Reading an antibody interface on a tail fiber assembly protein, one design at a time

The target is a tail fiber assembly protein from Citrobacter; the sequence below may be only one domain of it. The binder is an antibody Fv, with a heavy chain (HC) and a light chain (LC). Residues are numbered sequentially along each chain.

Target sequence: DSTSAPADVVSVEKSVFEEFCVTPLDGKRRVAGDDGLPSWEEIPPPTAEEIKASAIAAAEQQKSQFLAEASEVTKGWQIDLLLGTISDEDKAKLIEWRTYIKELEGVDTSSAPKINWSEKPAV
Starting binder, HC and LC: VH: EVKLLESGGGLVQPGGSQKLSCAASGFTFSDYDMSWVRQAPGKGLEWIGEIYPDDKTPNYTPSLKDKFIISRDNAKNTLYLQMSKVRSEDTALYYCARNEPFYPDYWGQGTTLTVSS VL: DIVMTQAAFSNPVTLGTSASISCRSSKSVQMLEYGYMFYWYLQKPGQSPQLLIYQGKYPASGVPDRFSSSGSGTDFTLRISRVEAEDVGVYYCAQLDQITLTFGGGTKLEIK

In silico complex, binder last:
């Protein structure tokens, strides 16, 4: 606790502190005011670049989630294949899921949000 | 100033083919997705499809994908809509639109295709 | 297939009062960091459509602040405060789902 706040730290009333700690108002964000106290300002609308970047980020997350799900679904079948104990039925399912995984891996997220996601196979 | 000018409409017999054009100016055409939307007389808007700036496969409304071919010539700043085996239901005002970032933000005045019965 | 449902007509409105236009989608609209994949377009008489609201809440360039949009999931509402004569036209909602943009049937705003 040796790093104390600088001498220019402004003391804050409890009510101002409590208001600032609540969920931000719609369309506003917390900022430091000129006097060092919290205040609110209008959030500017997002730019086209920001909208596109957020769509790409969401698509990358979705692709990662689909791939992780497919890995979990196929884990047991892959073990059975290696052991030579896989049934014909489960091998057919594994083939369908491997096709699906390859399609997912080939998705170009730069075209987000306009991605035609393949339908998951049946478990 | 963004401008989109559609042309190539007119009267076409059922079963025929037609190619519509959209001339673009006032922006760097090769940086933008472009789309086609149509409006039958007295009806609402129907999205036909779009094409990305570079050599990507066009996207279409699924029910329309075998009827239309969207293409572009970036050197000529021109978007195209090729249609085949037209029917009376294809009578409509056809709009060219620019997408920014991925939804129509500017529309042309449209060109009317009339399919005779 | 996605169906976007709008009433064909708004209640006629007196100039200077408020109007509301509702849109319902058969499929929940995707939300991203910057709002919903949902749009409002206005087609004035004899004109091409113009973008009014993007991402379910932001006015497009040049759109007056008396236009606002709210909603979530499947239900969205466009509100026009202080309606002016220039606001007459057909208002279309639209949803982007994966690769497809789907329009509602349009709601005609009438002033009386």
């Amino acid at each position: 606790d040796s790093t104390s706040a600088p001498a220019d730290v402004v003391s804050v009333e409890k009510s101002v502190f409590e208001e600032f700690c609540v969920t931000p108002l719609d369309g506003k964000r917390r900022v430091a005011g000129d006097d060092g106290l919290p205040s609110w300002e209008e959030i500017p609308p997002p730019t086209a670049e920001e909208i596109k970047a957020s769509a790409i980020a969401a698509a990358e997350q979705q692709k990662s989630q689909f791939l992780a799900e497919a890995s979990e679904v196929t884990k047991g079948w892959q073990i059975d294949l290696l052991l030579g104990t896989i049934s014909d039925e489960d091998k057919a399912k594994l083939i369908e899921w491997r096709t699906y995984i390859k399609e997912l891996e080939g998705v170009d997220t730069s075209s987000a949000p306009k991605i035609n996601w393949s339908e998951k196979p049946a478990v | 100033e963004v401008k989109l000018l559609e042309s190539g409409g007119g009267l076409v017999q059922p079963g025929g083919s037609q190619k519509l054009s959209c001339a673009a100016s006032g922006f760097t055409f090769s940086d933008y997705d472009m789309s086609w939307v149509r409006q039958a007389p007295g009806k609402g808007l129907e999205w036909i499809g779009e094409i990305y700036p570079d050599d990507k496969t066009p996207n279409y409304t699924p029910s329309l994908k075998d009827k239309f071919i969207i293409s572009r010539d970036n050197a000529k700043n021109t978007l195209y809509l090729q249609m085949s085996k037209v029917r009376s239901e294809d009578t409509a005002l056809y709009y060219c639109a620019r997408n920014e970032p991925f939804y129509p933000d500017y529309w042309g005045q449209g060109t009317t295709l009339t399919v005779s019965s | 297939d996605i169906v976007m449902t709008q009433a064909a007509f708004s209640n006629p409105v007196t100039l200077g009062t408020s109007a509301s236009i509702s849109c319902r989608s058969s499929k929940s609209v995707q939300m991203l960091e910057y709002g919903y994949m949902f749009y409002w377009y206005l087609q004035k008489p004899g004109q091409s459509p113009q973008l009014l609201i993007y991402q379910g809440k932001y006015p497009a360039s040049g759109v007056p602040d008396r236009f606002s949009s709210s909603g979530s999931g499947t239900d969205f509402t466009l509100r026009i405060s202080r309606v002016e004569a220039e606001d007459v036209g057909v208002y279309y909602c639209a949803q982007l789902d994966q690769i497809t943009l789907t329009f509602g049937g349009g709601t005609k705003l009438e002033i009386k």

All structures and binding effects here are model predictions, not experimental findings.

The modelled site on the target combines a helix with nearby loops. The helix offers small or greasy residues (A48, I51, A55) alongside polar ones (E50, K52, S54). Before it comes a proline pair, P45 and P46. The other part is a stretch from S111 to N116, with P113 and the positively charged K114 in the middle.

In the starting binder, HC E50 forms a salt bridge with K114, Y52 rests on S111, and E100, P101 and F102 cover A48, I51, K52 and P113. On the LC side, L32 meets A55, Y34 spans P46 to S54, M37 meets P113, Y54 and Q55 touch I51, Y58 covers the prolines, and L96 and I99 reach K114. Each design below is compared with the best one so far, the baseline.

Q: What do HC F102Y, LC P59R and LC I99T do together? F102, in CDR-H3, lies against target I51, K52 and P113, and its backbone hydrogen-bonds to K114. P59, in CDR-L2, has no lasting contact, while I99, in CDR-L3, touches K114 and N116.

A: The trio is predicted to improve binding, so all three mutations join the baseline. Y102 keeps I51, P113 and the backbone bond, R59 forms a salt bridge with target E42, and T99 keeps only K114. LC E33 also gains a hydrogen bond to S54. The new charge pair with E42 may help, but the mutations were not separated.

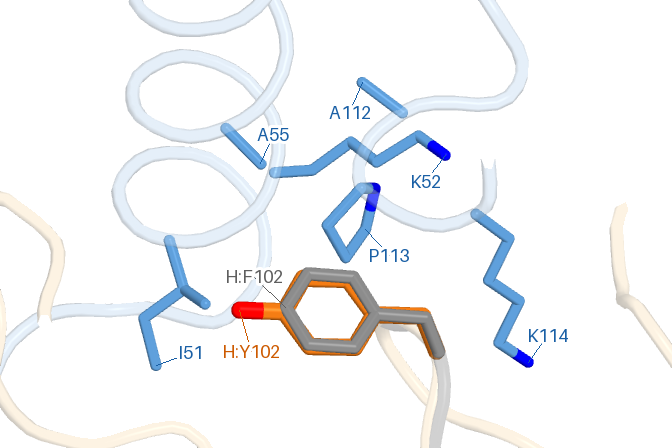
HC F102Y, old side chain gray and new one orange, beside target residues I51, K52, A55, A112, P113 and K114 in blue, with the old binder laid onto the new pose. Only one of the repeated predictions is pictured each time, with dashes for its possible hydrogen bonds; the discussion ignores those that don't recur across predictions.

Q: How does the baseline respond to LC V29A, L32E and Y54R? V29 and L32 are in CDR-L1, where V29 touches nothing lasting and L32 sits on target A55. Y54, a framework residue beside CDR-L2, rests on I51.

A: Computed binding stays about the same, and the baseline is kept. E32 trades its greasy contact for a hydrogen bond to S54, and R54 bonds to the backbone of P46. HC K56 gains D108, but HC Y52 loses K114 and LC R59 loses E42. New polar contacts probably offset those given up.

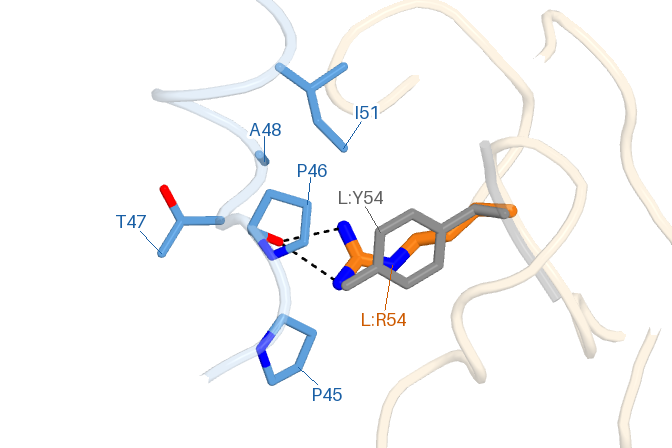
LC Y54R with target residues P45, P46, T47, A48 and I51.

Q: What follows from HC Y103K with LC L96Y and T99L? Y103, in CDR-H3, only grazes target I51. L96 and T99, both in CDR-L3, each touch K114.

A: This design is predicted to bind far worse, and none of it is kept. K103 has no lasting contact, Y96 moves to P113, and L99 stays on K114. Around them, HC E50 and Y52 lose contacts with K114 and S111, and the Y102 backbone bond to K114 gives way to a side-chain bond to the backbone of A112. The larger Y96 may crowd this area, though the three changes cannot be told apart.

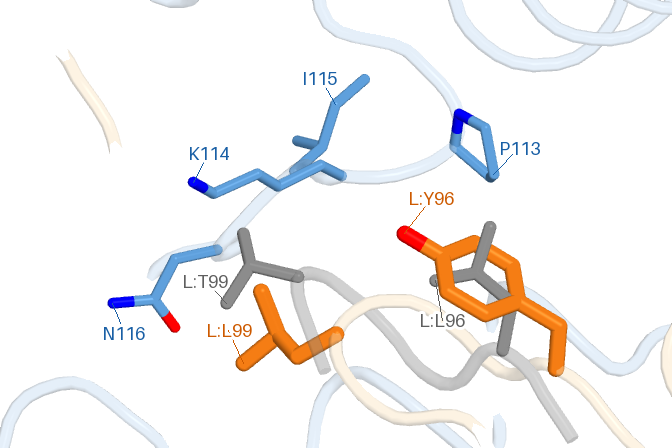
LC T99L and L96Y with target residues P113, K114, I115 and N116.

Q: Can the baseline take HC K56G and P101V with LC E33G and T99I? K56, in CDR-H2, has no lasting contact. P101, in CDR-H3, rests on target A48 and I51, E33 touches and hydrogen-bonds to S54, and T99 touches K114.

A: The mutations are predicted to be very harmful together, and the baseline stands. The model gives no placement reliable enough to show new contacts, so the cause is open. Glycine at LC 33 does remove the side chain that reached S54, which is one plausible cost.

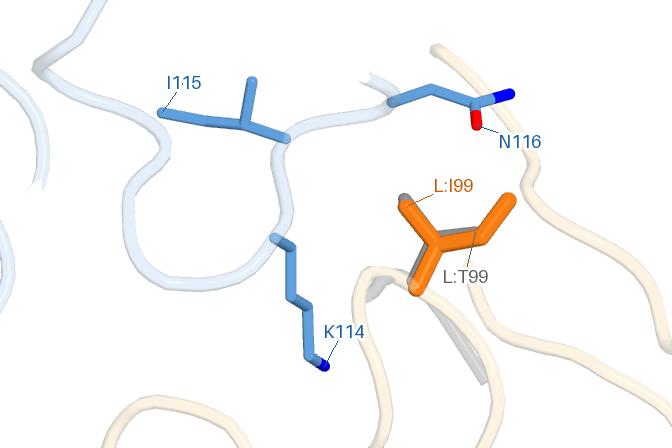
LC T99I with target residues K114, I115 and N116.

Q: What if LC V29I, L32N, Y54L and Y58F go in together? V29 is still without a lasting contact, L32 sits on target A55, and Y54 on I51. Y58, in CDR-L2, covers P45 and P46.

A: Computed binding goes down, and the baseline is unchanged. F58 actually touches more of the target, from I43 through P46, but N32 loses A55 and L54 merely brushes P45. The binder also shifts, costing Y34 its contact with S54, M37 its contact with P113 and Q55 its contact with I51. Polar N32 is a likely poor match for A55, yet no single mutation can be blamed.

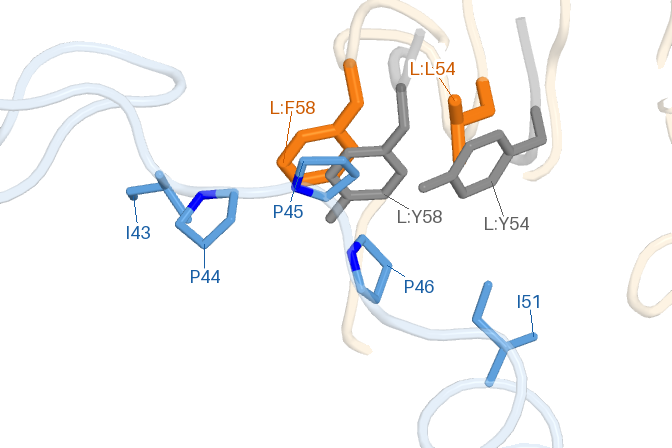
LC Y58F and Y54L with target residues I43, P44, P45, P46 and I51.

Q: Does it matter if HC Y102F comes with LC Q30E, M31E and Q98G? Y102 holds target I51 and P113 and makes the backbone bond to K114. Q30 and M31, in CDR-L1, have no lasting contact, and Q98, in CDR-L3, lies lightly along P113 to W117.

A: The set is predicted to be harmless, with no real change, so the baseline stays. F102 keeps the same contacts and adds K52, G98 still skims P113 to N116, and the R59 salt bridge with E42 disappears. An aromatic ring at HC 102 seems to do the job with or without the hydroxyl.

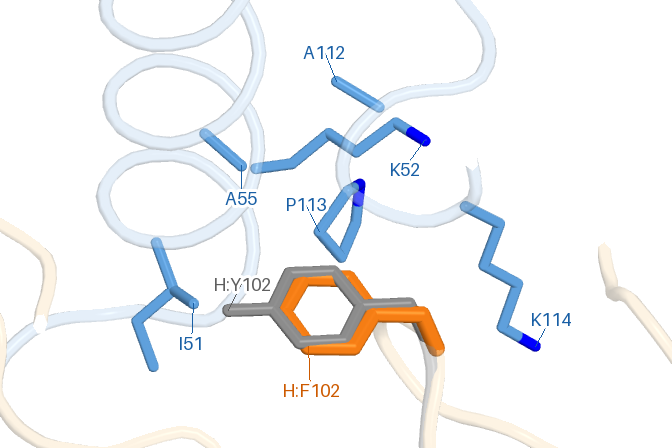
HC Y102F with target residues I51, K52, A55, A112, P113 and K114.

Q: What is the effect of HC Y102P with LC Y34F, Y58K and L96K? Y102 keeps the contacts just described. Y34, in CDR-L1, spans target P46, E50, I51 and S54, Y58 covers P45 and P46, and L96 touches K114.

A: A large predicted loss follows, and nothing is carried forward. No dependable arrangement emerges, so the new contacts stay unknown. One suspect is K96, which would bring a positive charge to the positive K114, but four changes came at once.

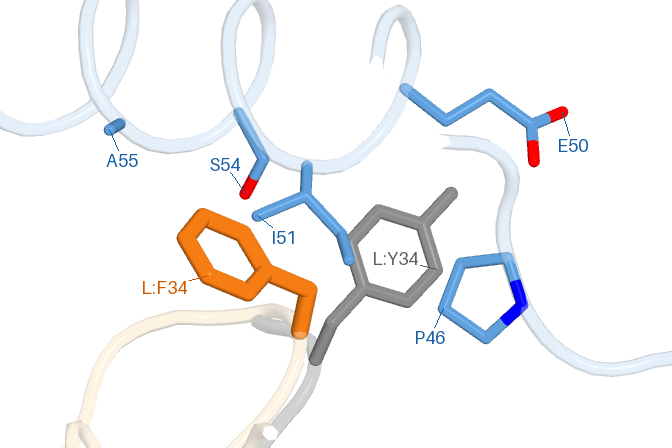
LC Y34F, laid onto the earlier design's pose, with target residues P46, E50, I51, S54 and A55.

Q: How do HC Y52H, K56Q and Y102I fare alongside LC Y58P? Y52, in CDR-H2, touches target S111 and K114, and K56 nearby has no lasting contact. Y102 covers I51 and P113, and Y58 the two prolines.

A: Binding is predicted to be strongly impaired, and the baseline holds. The model does not settle on a trustworthy pose, so contacts cannot explain the drop. Losing the aromatic ring at HC 102 is a reasonable suspect, since isoleucine is greasy but not aromatic.

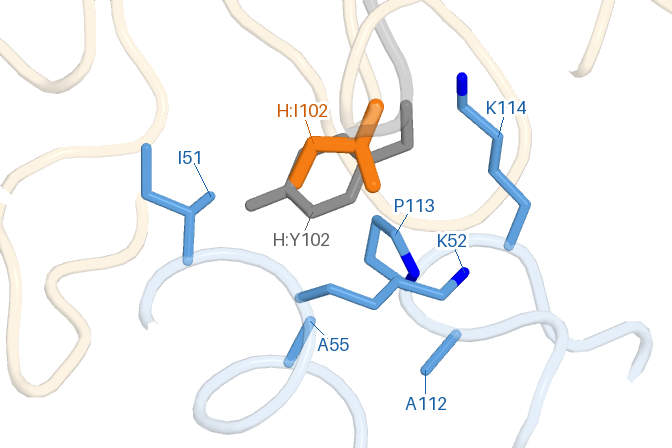
HC Y102I with target residues I51, K52, A55, A112, P113 and K114.

Q: What do HC P101G, LC L32D and LC E33S change? P101 rests on target A48 and I51, L32 sits on A55, and E33 touches and hydrogen-bonds to S54.

A: The design is predicted to bind worse, and it is set aside. G101 only skims A48, D32 slips to a faint touch on I51, and S33 keeps the bond to S54. The pose moves: LC Y54 gains P46, while HC Y52 loses K114 and LC R59 loses E42. Less greasy surface against A48 and A55 probably contributes.

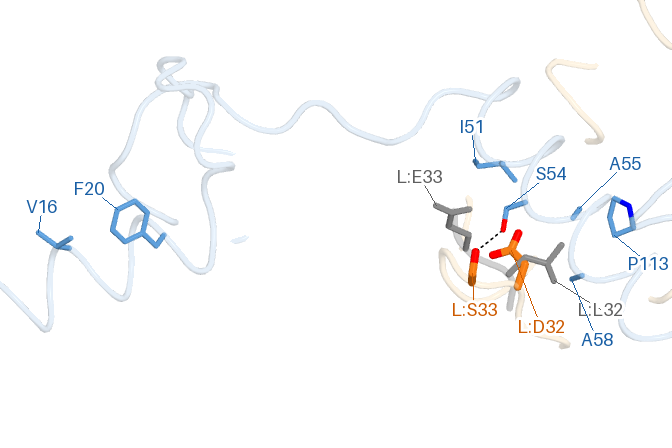
LC E33S and L32D with target residues V16, F20, I51, S54, A55, A58 and P113.

Q: And HC Y52L with LC Q30P and Y58L? Y52 touches target S111 and K114, Q30 has no lasting contact, and Y58 covers P45 and P46.

A: This combination is predicted to be helpful, and all three mutations enter the baseline. L52 keeps S111 but not K114, P30 still touches nothing lasting, and L58 keeps only P46. The gain comes with fewer contacts at the mutated positions, so the contacts do not explain it.

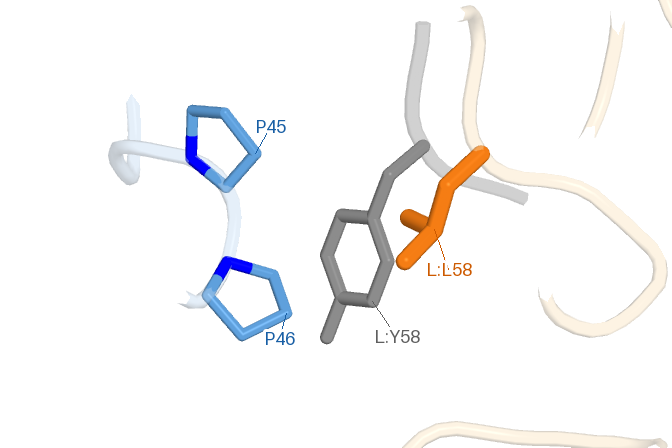
LC Y58L with target residues P45 and P46.

Q: What becomes of the baseline with HC Y103V, LC E33G and LC Y54F? Y103 still grazes target I51, E33 touches and bonds to S54, and Y54 rests on I51.

A: Computed binding falls sharply, and the baseline remains. V103 loses its light touch, G33 scarcely meets S54, and F54 stays on I51. HC Y102 gains a bond to the backbone of I51 and LC L32 reaches A58 and P113, but HC P101 loses A48 and LC T99 loses I115. Losing the polar side chain at LC 33 may be part of the cost.

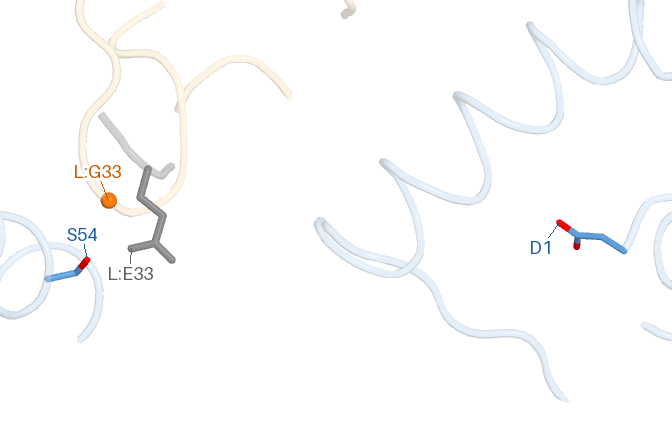
LC E33G with target residues D1 and S54.

Q: Are HC L52Y and K56R, with LC L32S and Y34H, an advance? L52 rests on target S111, and K56 now has a salt bridge with D108 and a hydrogen bond to S110. L32 sits on A55, and Y34 spans P46, E50, I51 and S54.

A: They are predicted to bind far worse together, and none is kept. Y52 adds a bond to the backbone of K114, and R56 keeps its polar contacts while adding S111. Against that, S32 loses A55, H34 retains only P46 and I51, and HC D33 loses its salt bridge with K114. Small, polar S32 likely suits A55 less well than leucine.

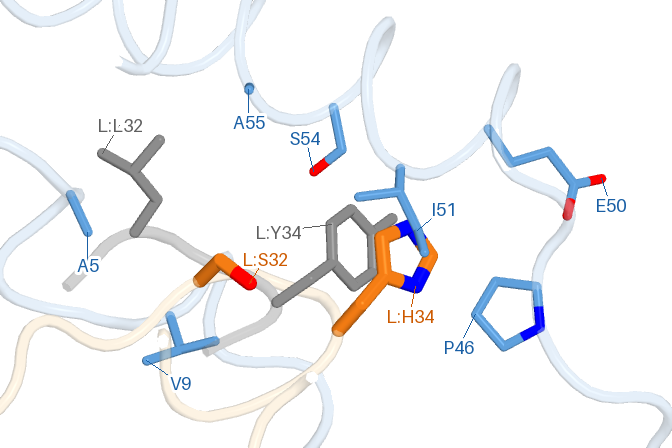
LC Y34H and L32S with target residues A5, V9, P46, E50, I51, S54 and A55.

Q: What happens with HC N99E and LC E33K, M37L and L101F? N99, in CDR-H3, lies only lightly against target K114. E33 touches and bonds to S54, M37 rests on P113, and L101, in CDR-L3, has no lasting contact.

A: A predicted gain, and all four mutations move into the baseline. E99 forms a salt bridge with K114, K33 still touches S54 without the hydrogen bond, L37 stays on P113, and F101 remains out of contact. LC Q98 gains a bond to the backbone of W117. Opposite charges at HC 99 and K114 are the likeliest help, though not isolated.

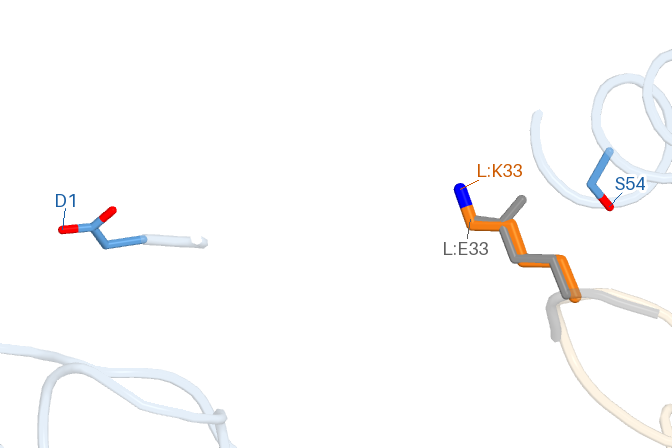
LC E33K with target residues D1 and S54.

Q: Can HC E50H, D54H and E100M replace acidic residues in the baseline? E50, in CDR-H2, touches target K114 and forms a salt bridge with it. D54, also in CDR-H2, sits near D108, a like charge, and E100, in CDR-H3, rests on A48.

A: Predicted binding hardly moves, so the baseline is retained. H50 touches K114 without the salt bridge, H54 no longer faces D108 closely, and M100 stays on A48. Losing one attraction and one repulsion may roughly cancel.

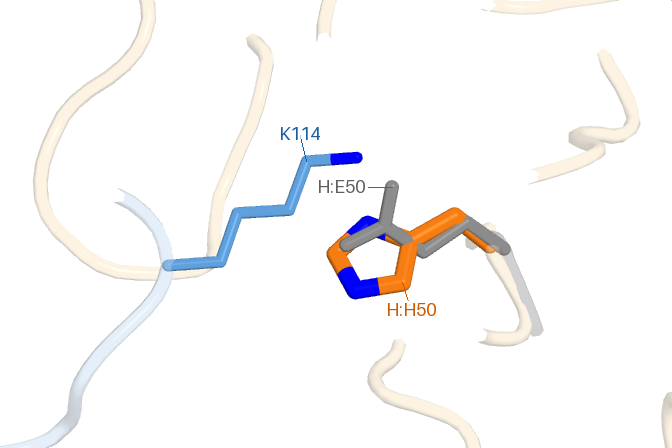
HC E50H with target residue K114, the old binder laid onto the new pose.

The overall best is therefore the design with HC N99E and LC E33K, M37L and L101F added to the earlier gains. It is predicted to bind far better than the starting binder, with a confidently modelled interface.

Final binder, HC and LC: VH: EVKLLESGGGLVQPGGSQKLSCAASGFTFSDYDMSWVRQAPGKGLEWIGEILPDDKTPNYTPSLKDKFIISRDNAKNTLYLQMSKVRSEDTALYYCAREEPYYPDYWGQGTTLTVSS VL: DIVMTQAAFSNPVTLGTSASISCRSSKSVPMLKYGYLFYWYLQKPGQSPQLLIYQGKLRASGVPDRFSSSGSGTDFTLRISRVEAEDVGVYYCAQLDQTTFTFGGGTKLEIK

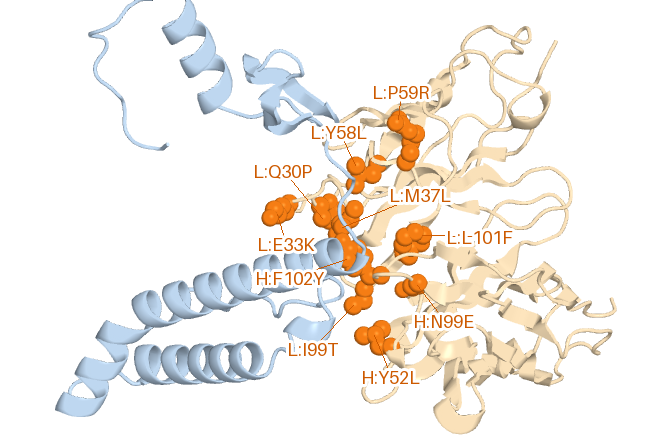
The whole final complex, target pale blue and binder pale orange, with side chains that differ from the start as orange spheres.

What does this target want from a binder? The predictions favor negative charge around K114, where HC D33, E50 and E99 all form salt bridges in the final model. E50 alone looks replaceable, since its change to histidine, made with two others, cost nothing clear.

At HC 102, they favor an aromatic residue against I51 and P113. Tyrosine and phenylalanine both serve, while the sets with proline or isoleucine fared far worse. Keep HC P101 on A48 and I51, as the sets with valine or glycine there lost ground.

On the light chain, leucine at 32 suits A55. Asparagine, aspartate and serine came with losses, though glutamate was tolerated in one set. Keep Y34 across P46 to S54, and L96 by K114. At 33, a side chain that reaches S54 is the safer choice, with lysine in the best design and glycine in two poor ones. At 99, threonine looks safer than leucine or isoleucine, and at 58, leucine on P46 appears in the best design, while lysine and proline came with large losses.

Avoid swapping HC Y103 for lysine or valine, even though it hardly meets the target. Most of these changes were made in groups, so they are leads to test one at a time.